The target is a bacteriophage T5 Orf172 DNA-binding domain-containing protein from unclassified Caudoviricetes, or possibly one domain of it: MKVTDLQSFVASATEKHKTRYDYSKTVYVRSHSKVVITCPYHGDFRQEPHSHLRGDGCPDCSRTGFSPARSGYVYFMTSECFTMIKIGITHDPKTRTNAVRNVTPFGTSNLSCFFHESGEVILHLDNVLKSELPSANLQGFNGCTEWFILKPGSYKRLKSICASLGLREYTRFKDMPRYTKI

The starting design is a minibinder of 91 residues: MSREIRREVRRLARKHLPDLFRELPEAKRKKRLRKFLRHGDRLATNPEVSAADRRDYVEFAVEFDIVDERHAKVLNDYLDEVAEYARRERA

The two are predicted to dock like this:
Amino acid sequence: MKVTDLQSFVASATEKHKTRYDYSKTVYVRSHSKVVITCPYHGDFRQEPHSHLRGDGCPDCSRTGFSPARSGYVYFMTSECFTMIKIGITHDPKTRTNAVRNVTPFGTSNLSCFFHESGEVILHLDNVLKSELPSANLQGFNGCTEWFILKPGSYKRLKSICASLGLREYTRFKDMPRYTKI
Amino acid sequence: MSREIRREVRRLARKHLPDLFRELPEAKRKKRLRKFLRHGDRLATNPEVSAADRRDYVEFAVEFDIVDERHAKVLNDYLDEVAEYARRERA
Repeated sequence: MKVTDLQSFVASATEKHKTRYDYSKTVYVRSHSKVVITCPYHGDFRQEPHSHLRGDGCPDCSRTGFSPARSGYVYFMTSECFTMIKIGITHDPKTRTNAVRNVTPFGTSNLSCFFHESGEVILHLDNVLKSELPSANLQGFNGCTEWFILKPGSYKRLKSICASLGLREYTRFKDMPRYTKI
Repeated sequence: MSREIRREVRRLARKHLPDLFRELPEAKRKKRLRKFLRHGDRLATNPEVSAADRRDYVEFAVEFDIVDERHAKVLNDYLDEVAEYARRERA
């Protein structure tokens, strides 16, 4: 079916993305004029219809590389001086924290990882945790916007929130449940 | 840090810290404590870092299980003397 209007766009987008996105705010003009699409986890984003039909989705979901259909982790890292904390989500904490360390222009230390079998819980928790602390307002490297200001007691509070939602804490990668693609 | 400040920091460390290191027999905690102290020395010698900032830094050591809560006083006493020496050297 050629995409020529909103109805045909939504039909094609739904075939491609199934039920992942909400198109109730979408106003279609042409394939290269950005439309508003709503991610249930990250809110509204703007994207060209042709890019969306090609398979592009929510930039924030893509940036994290996280699928809510799989089990996952919340991970934490500090700067060496404990002034800042990074809050992130992943299916593979060892690989992800190494990648973060490689692009971060200051020394970092790994903290705990918190596991849940539902990636939906992980996505929800990600938003909750990142609202608890002020942004460190860093710039100039991948993931810089996910660093937050620490004060004494803050990390204990973040851990308590994770525990209240049933996440299991792991301090060593070797003890973690094996992540699976299934 | 100047050569003189580094020498005095080593002297103060030998004055304040041996019992603390002995009470932390685990090599992992000792390694983390050594990293903590390297940065702590830089904080204590920085004139823009307040005593309250140093207290927060020591609280982080407890919060992140580098030391036990009972060790916070020793760390604070040590860093206070480093800061006082550094202040006098600037005067």

The site comprises two target loops, E80 to T83 and L150 to G153, with neighbouring strands and a helix. Target F82, L111, L150 and Y155 offer a hydrophobic patch, while E80 and K151 supply charges. The binder meets this surface with its second and third helices and the loop that follows.

All structures and outcomes here are computed predictions, untested by experiment. Each step makes one replacement in the incumbent, the best design so far.

Problem: Does F60→L, in the binder's third helix, bring about stronger predicted binding than that of the starting design?

Solution: Yes, stronger binding is predicted. Leucine keeps phenylalanine's contacts with target L150 and P152 but gives up F82 and K151. Binder D56 gains a salt bridge to target K151 and binder Y57 reaches target T83, while binder E63 loses hydrogen bonds to the target backbone at Y155 and K156. The smaller side chain may let the helix settle differently. L60 is carried forward.

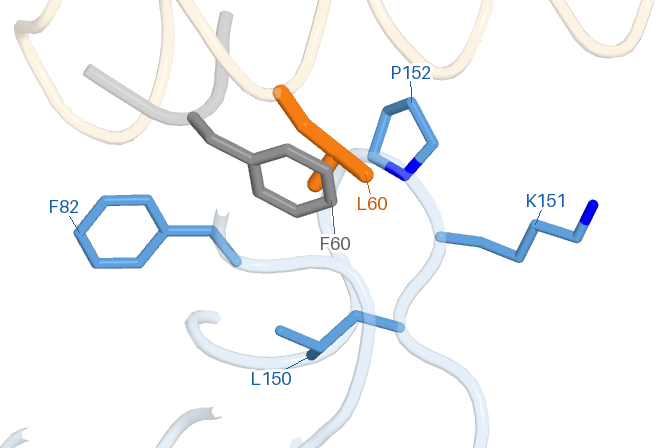
F60→L is shown with the old side chain in gray, the new one in orange, and target F82, L150, K151 and P152 in blue. In every panel, a dashed line is a polar contact in that particular model; a bond that most other predictions lack is treated as absent in the text.

Problem: Does R32→D, in the second helix, weaken or strengthen the binder's modelled grip?

Solution: Neither, the modelled grip is essentially unchanged. Arginine only grazes target F82, whereas aspartate rests against it. Binder Y57 gains a hydrogen bond to the backbone of target C81, but binder D56 loses its salt bridge, so the changes may cancel. The incumbent stays.

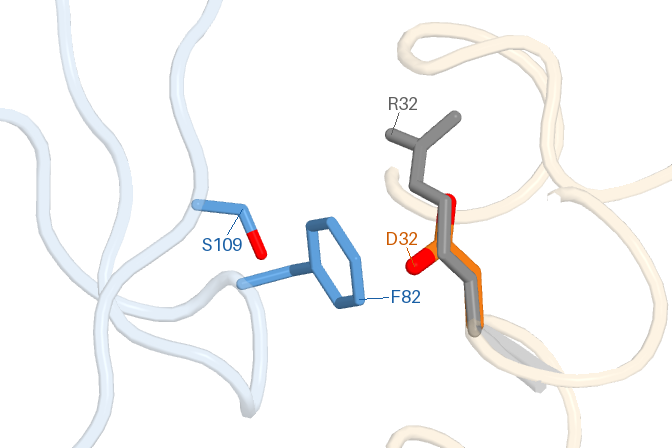
R32→D is shown beside target F82 and S109, with the old binder laid onto the new pose.

Problem: What would you expect E59→W, in the third helix, to do to binding, if anything?

Solution: Probably weaken it, according to the prediction. Both side chains lie against target P152, so the contacts do not explain the loss. E59 stays.

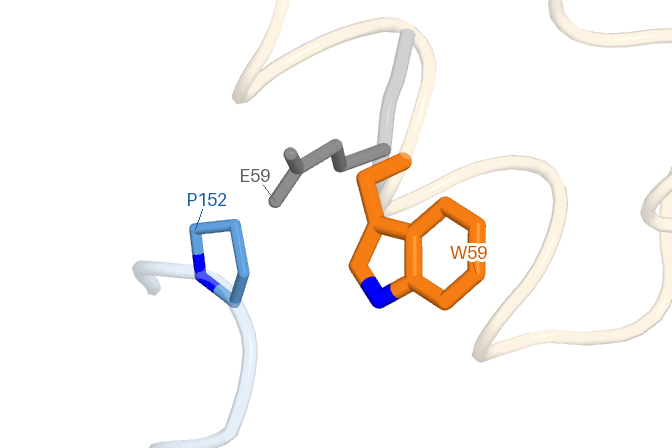
E59→W is shown beside target P152.

Problem: If we swap in F64→E, in the third helix, does the binder hold on any differently?

Solution: Yes, it is predicted to lose much of its hold. Phenylalanine sits among target F82, L111, L150 and Y155, and with glutamate the binder cannot be placed reliably. Burying a charge in that oily patch is probably too costly. The replacement is dropped.

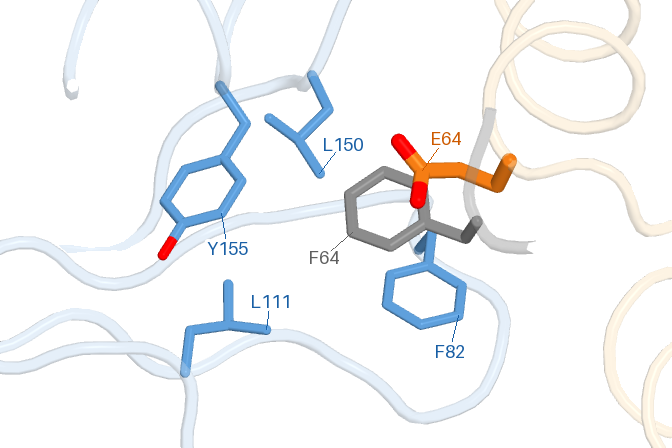
F64→E is shown with target F82, L111, L150 and Y155.

Problem: Would the R32→K variant bind better or worse than the incumbent?

Solution: Neither; predicted binding is about the same. Arginine brushes target F82 and lysine finds no lasting partner, suggesting that neither positive side chain contributes much. The incumbent stands.

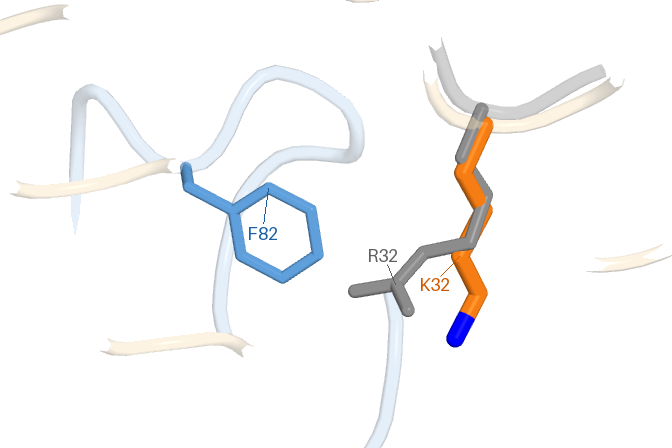
R32→K is shown near target F82.

Problem: Does H39→L, in the second helix, bring about stronger binding than the incumbent's?

Solution: No, predicted binding weakens sharply. Histidine rests on target C81, while the leucine variant has no dependable bound arrangement. The ring's flat shape or polarity may matter here. H39 stays.

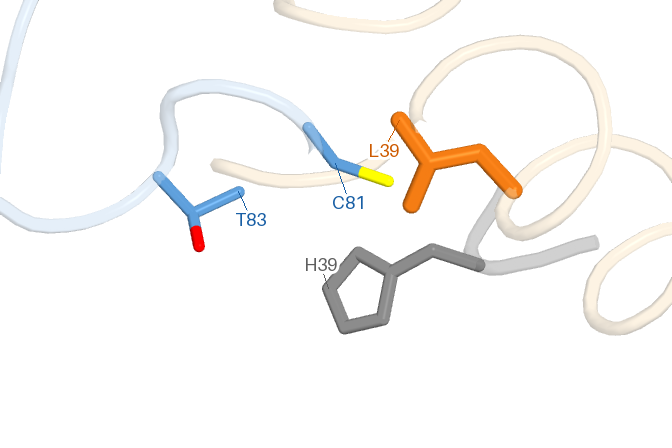
H39→L is shown near target C81 and T83, with the variant laid onto the earlier design's pose.

Problem: Does D56→Q, in the third helix, weaken or strengthen the binder's grip?

Solution: It weakens the computed grip. Glutamine still touches target P152 but, being neutral, cannot keep aspartate's salt bridge to target K151. That may explain the loss, although R32→D sheds the same bridge at no net cost. D56 stays.

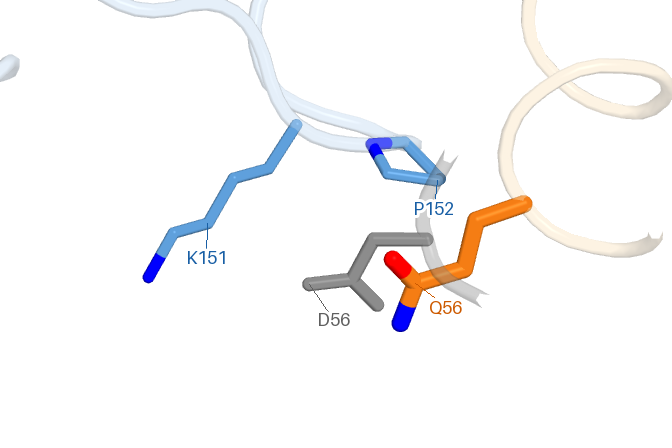
D56→Q is shown with target K151 and P152.

Problem: What would you expect E63→L, in the third helix, to do to binding?

Solution: The prediction is a large weakening. Glutamate accepts a hydrogen bond from the backbone of target G153, and with leucine no trustworthy complex emerges. That stretch of backbone probably needs a polar partner, which a hydrocarbon side chain cannot be. E63 stays.

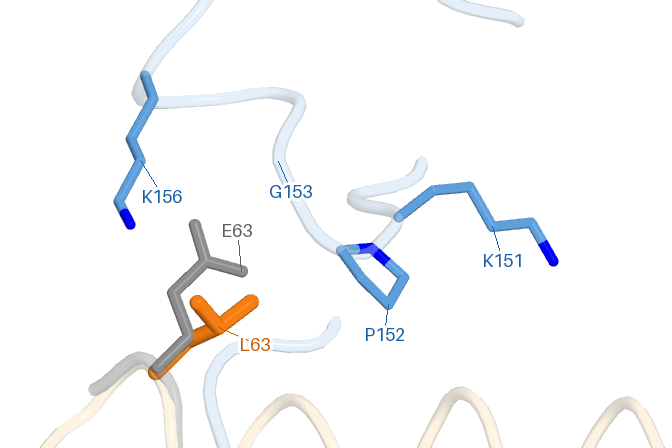
E63→L is shown with target K151, P152, G153 and K156, the variant laid onto the earlier design's pose.

Problem: If we swap in E59→R, does the binder hold on any differently?

Solution: Not really; the predicted hold is as before. Arginine lies against target P152 just as glutamate does. Since reversing the charge is tolerated, tryptophan's penalty may come from its bulky ring. The incumbent is unchanged.

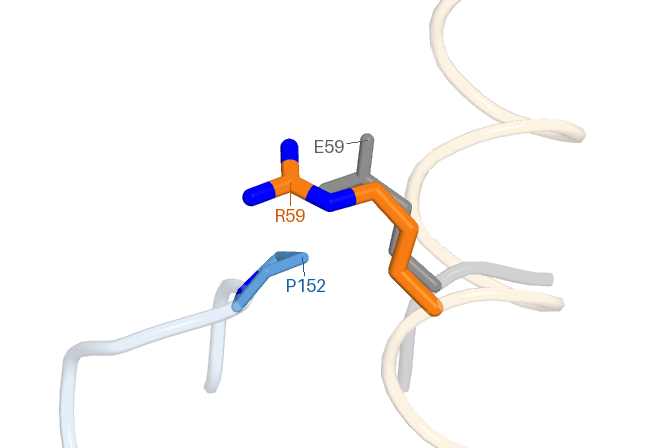
E59→R is shown beside target P152.

Problem: Would the variant with Y57→T, in the third helix, bind better or worse than the incumbent?

Solution: Neither; computed binding is about the same. Tyrosine leans on target C81 and T83, while the shorter threonine makes no persistent contact. That packing seems dispensable in this design, but with nothing gained, Y57 stays.

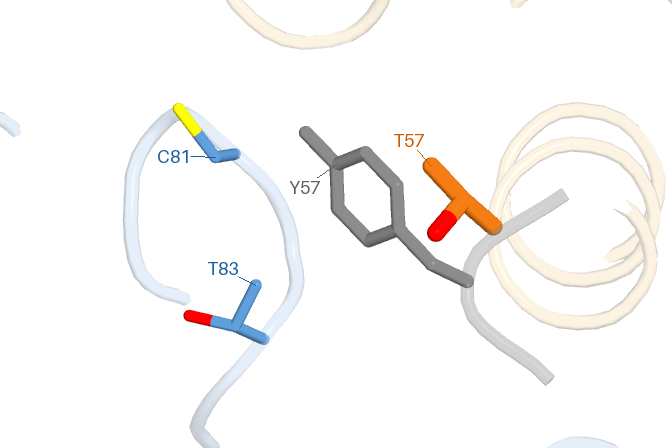
Y57→T is shown with target C81 and T83.

Problem: Does F64→L bring about stronger binding than the incumbent's?

Solution: Yes, stronger binding is predicted. Leucine keeps the contacts with target F82, L111, L150 and Y155 and adds T78. Binder F36, L60 and E63 gain packing against target F82, K151 and G153 respectively, although binder D56 loses its salt bridge and binder Y57 leaves target T83. Unlike glutamate, leucine keeps the position hydrophobic, and it may fit the patch more easily than a rigid ring. L64 joins L60 in the incumbent.

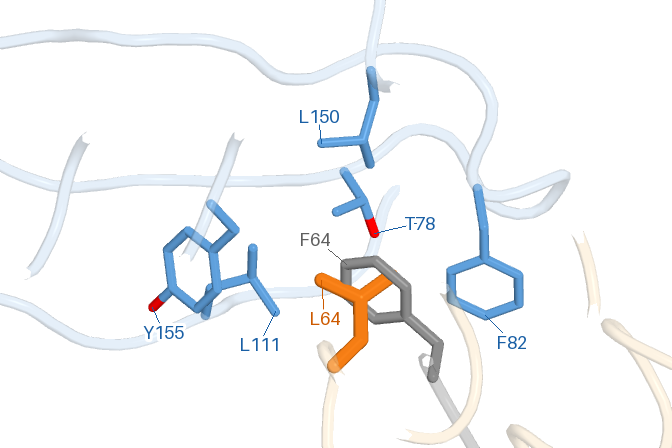
F64→L is shown with target T78, F82, L111, L150 and Y155.

Problem: With L60 and L64 in place, does R32→D weaken or strengthen the binder's grip?

Solution: It strengthens the predicted grip. Arginine merely skims target F82 and S109, whereas aspartate sits against F82 and hydrogen bonds to S109. Binder K28 now touches target N110 and bonds to its backbone, and binder K35 reaches target F82. The same replacement is neutral alongside binder F64, so L64 may position the second helix to use this target strand. D32 is carried forward.

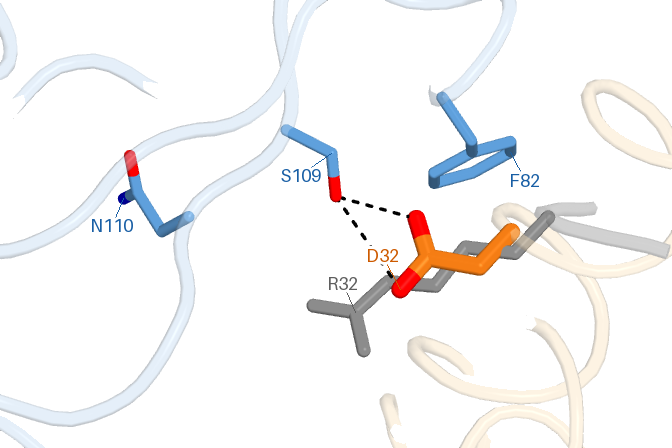
R32→D is shown with target F82, S109 and N110.

Problem: What would you expect Y57→N to do to binding, if anything?

Solution: It is expected to weaken it. In this incumbent, tyrosine hydrogen bonds to the backbone of target C81, while asparagine, probably too short, holds no stable contact. Binder D32 also leaves target F82, though binder K35 gains a hydrogen bond to target S109. Y57→T has no such backbone bond to lose in its earlier setting, which may explain the difference. Y57 stays.

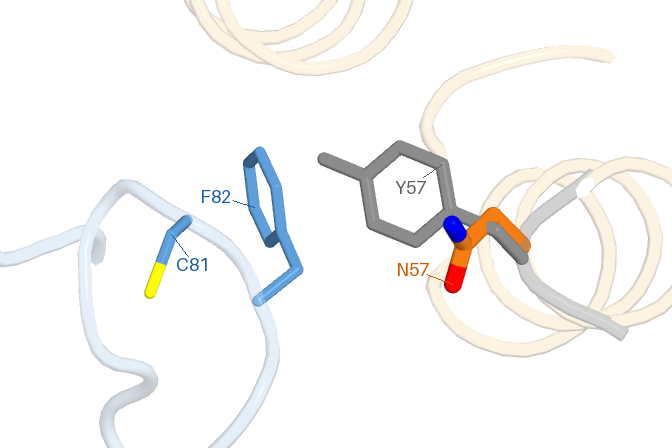
Y57→N is shown with target C81 and F82.

Problem: If we swap in I66→F, in the loop after the third helix, does the binder hold on any differently?

Solution: Yes, its modelled hold is far weaker. Isoleucine touches target F82, and phenylalanine extends to target S109 and L111 as well. Binder Y57 and L60 gain packing too, but binder K28 loses target N110 and binder D32 loses target F82. The larger ring may crowd the second helix away. I66 stays.

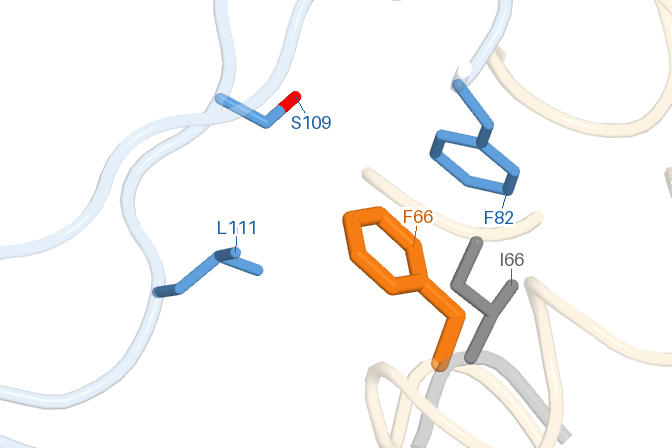
I66→F is shown with target F82, S109 and L111.

Problem: Would the I66→Y variant bind better or worse than the incumbent?

Solution: Far worse, by prediction. Tyrosine keeps the contact with target F82 and adds a hydrogen bond to target S109, yet the gains and losses elsewhere repeat those of phenylalanine. The hydroxyl apparently cannot make up for aromatic bulk here. The incumbent stands.

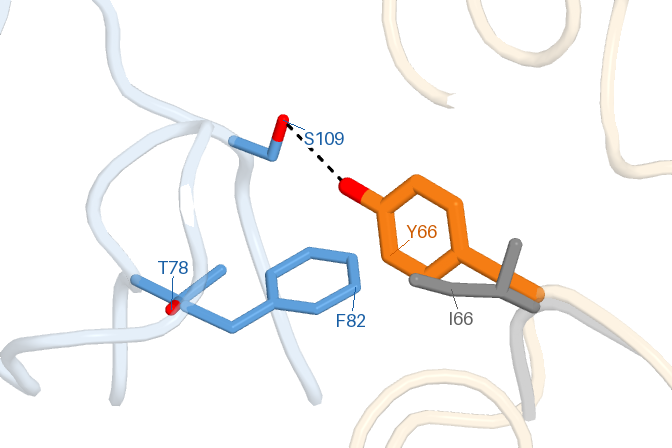
I66→Y is shown with target T78, F82 and S109.

Problem: Does H39→I bring about stronger binding than the incumbent's?

Solution: No, predicted binding weakens greatly. Isoleucine still meets target C81, but binder R38 loses its salt bridge to target E80, and binder K35 pairs with E80 while giving up its hydrogen bond to the backbone of target T108. As with leucine, an aliphatic side chain seems a poor substitute for histidine's flat, polar ring. H39 stays.

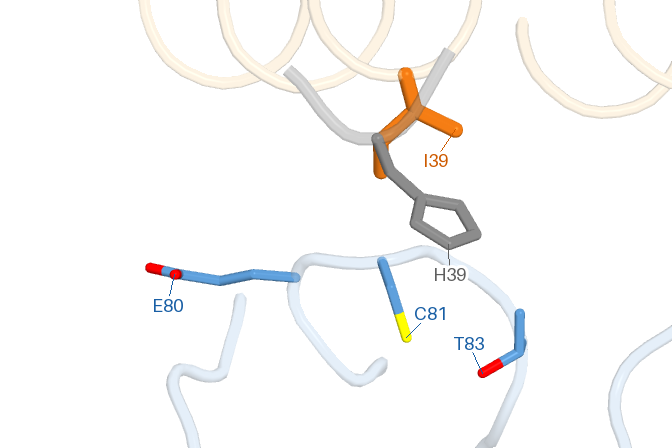
H39→I is shown with target E80, C81 and T83.

The best design carries R32→D, F60→L and F64→L, has a confidently modelled interface, and is predicted to bind far better than the start: MSREIRREVRRLARKHLPDLFRELPEAKRKKDLRKFLRHGDRLATNPEVSAADRRDYVELAVELDIVDERHAKVLNDYLDEVAEYARRERA

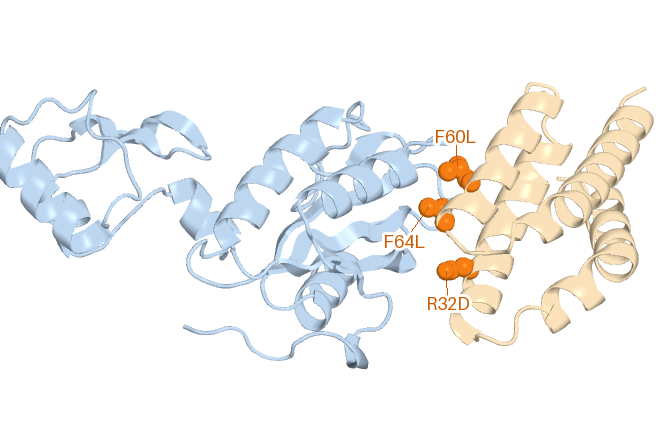
The whole final complex is shown with the target in pale blue, the binder in pale orange, and the side chains that differ from the start as orange spheres.

The predictions favor a binder with medium-sized aliphatic side chains at its hydrophobic contacts: L64 against target F82, L111, L150 and Y155, L60 along target L150 to P152, and I66 on target F82. Leucine outperforms phenylalanine at binder positions 60 and 64, while glutamate at 64 and aromatic rings at 66 are best avoided, even when they add contacts.

Around that core, they favor polar partners: binder E63 for the target backbone from G153 to K156, binder H39 and Y57 at target C81, and binder D56 beside target P152. Once L64 is present, binder D32 is favored at target S109 and F82, accompanied by binder K28 at target N110. They disfavor leucine or isoleucine at 39, leucine at 63, glutamine at 56 and asparagine at 57. Binder position 59 accepts either charge, but fares worse with tryptophan.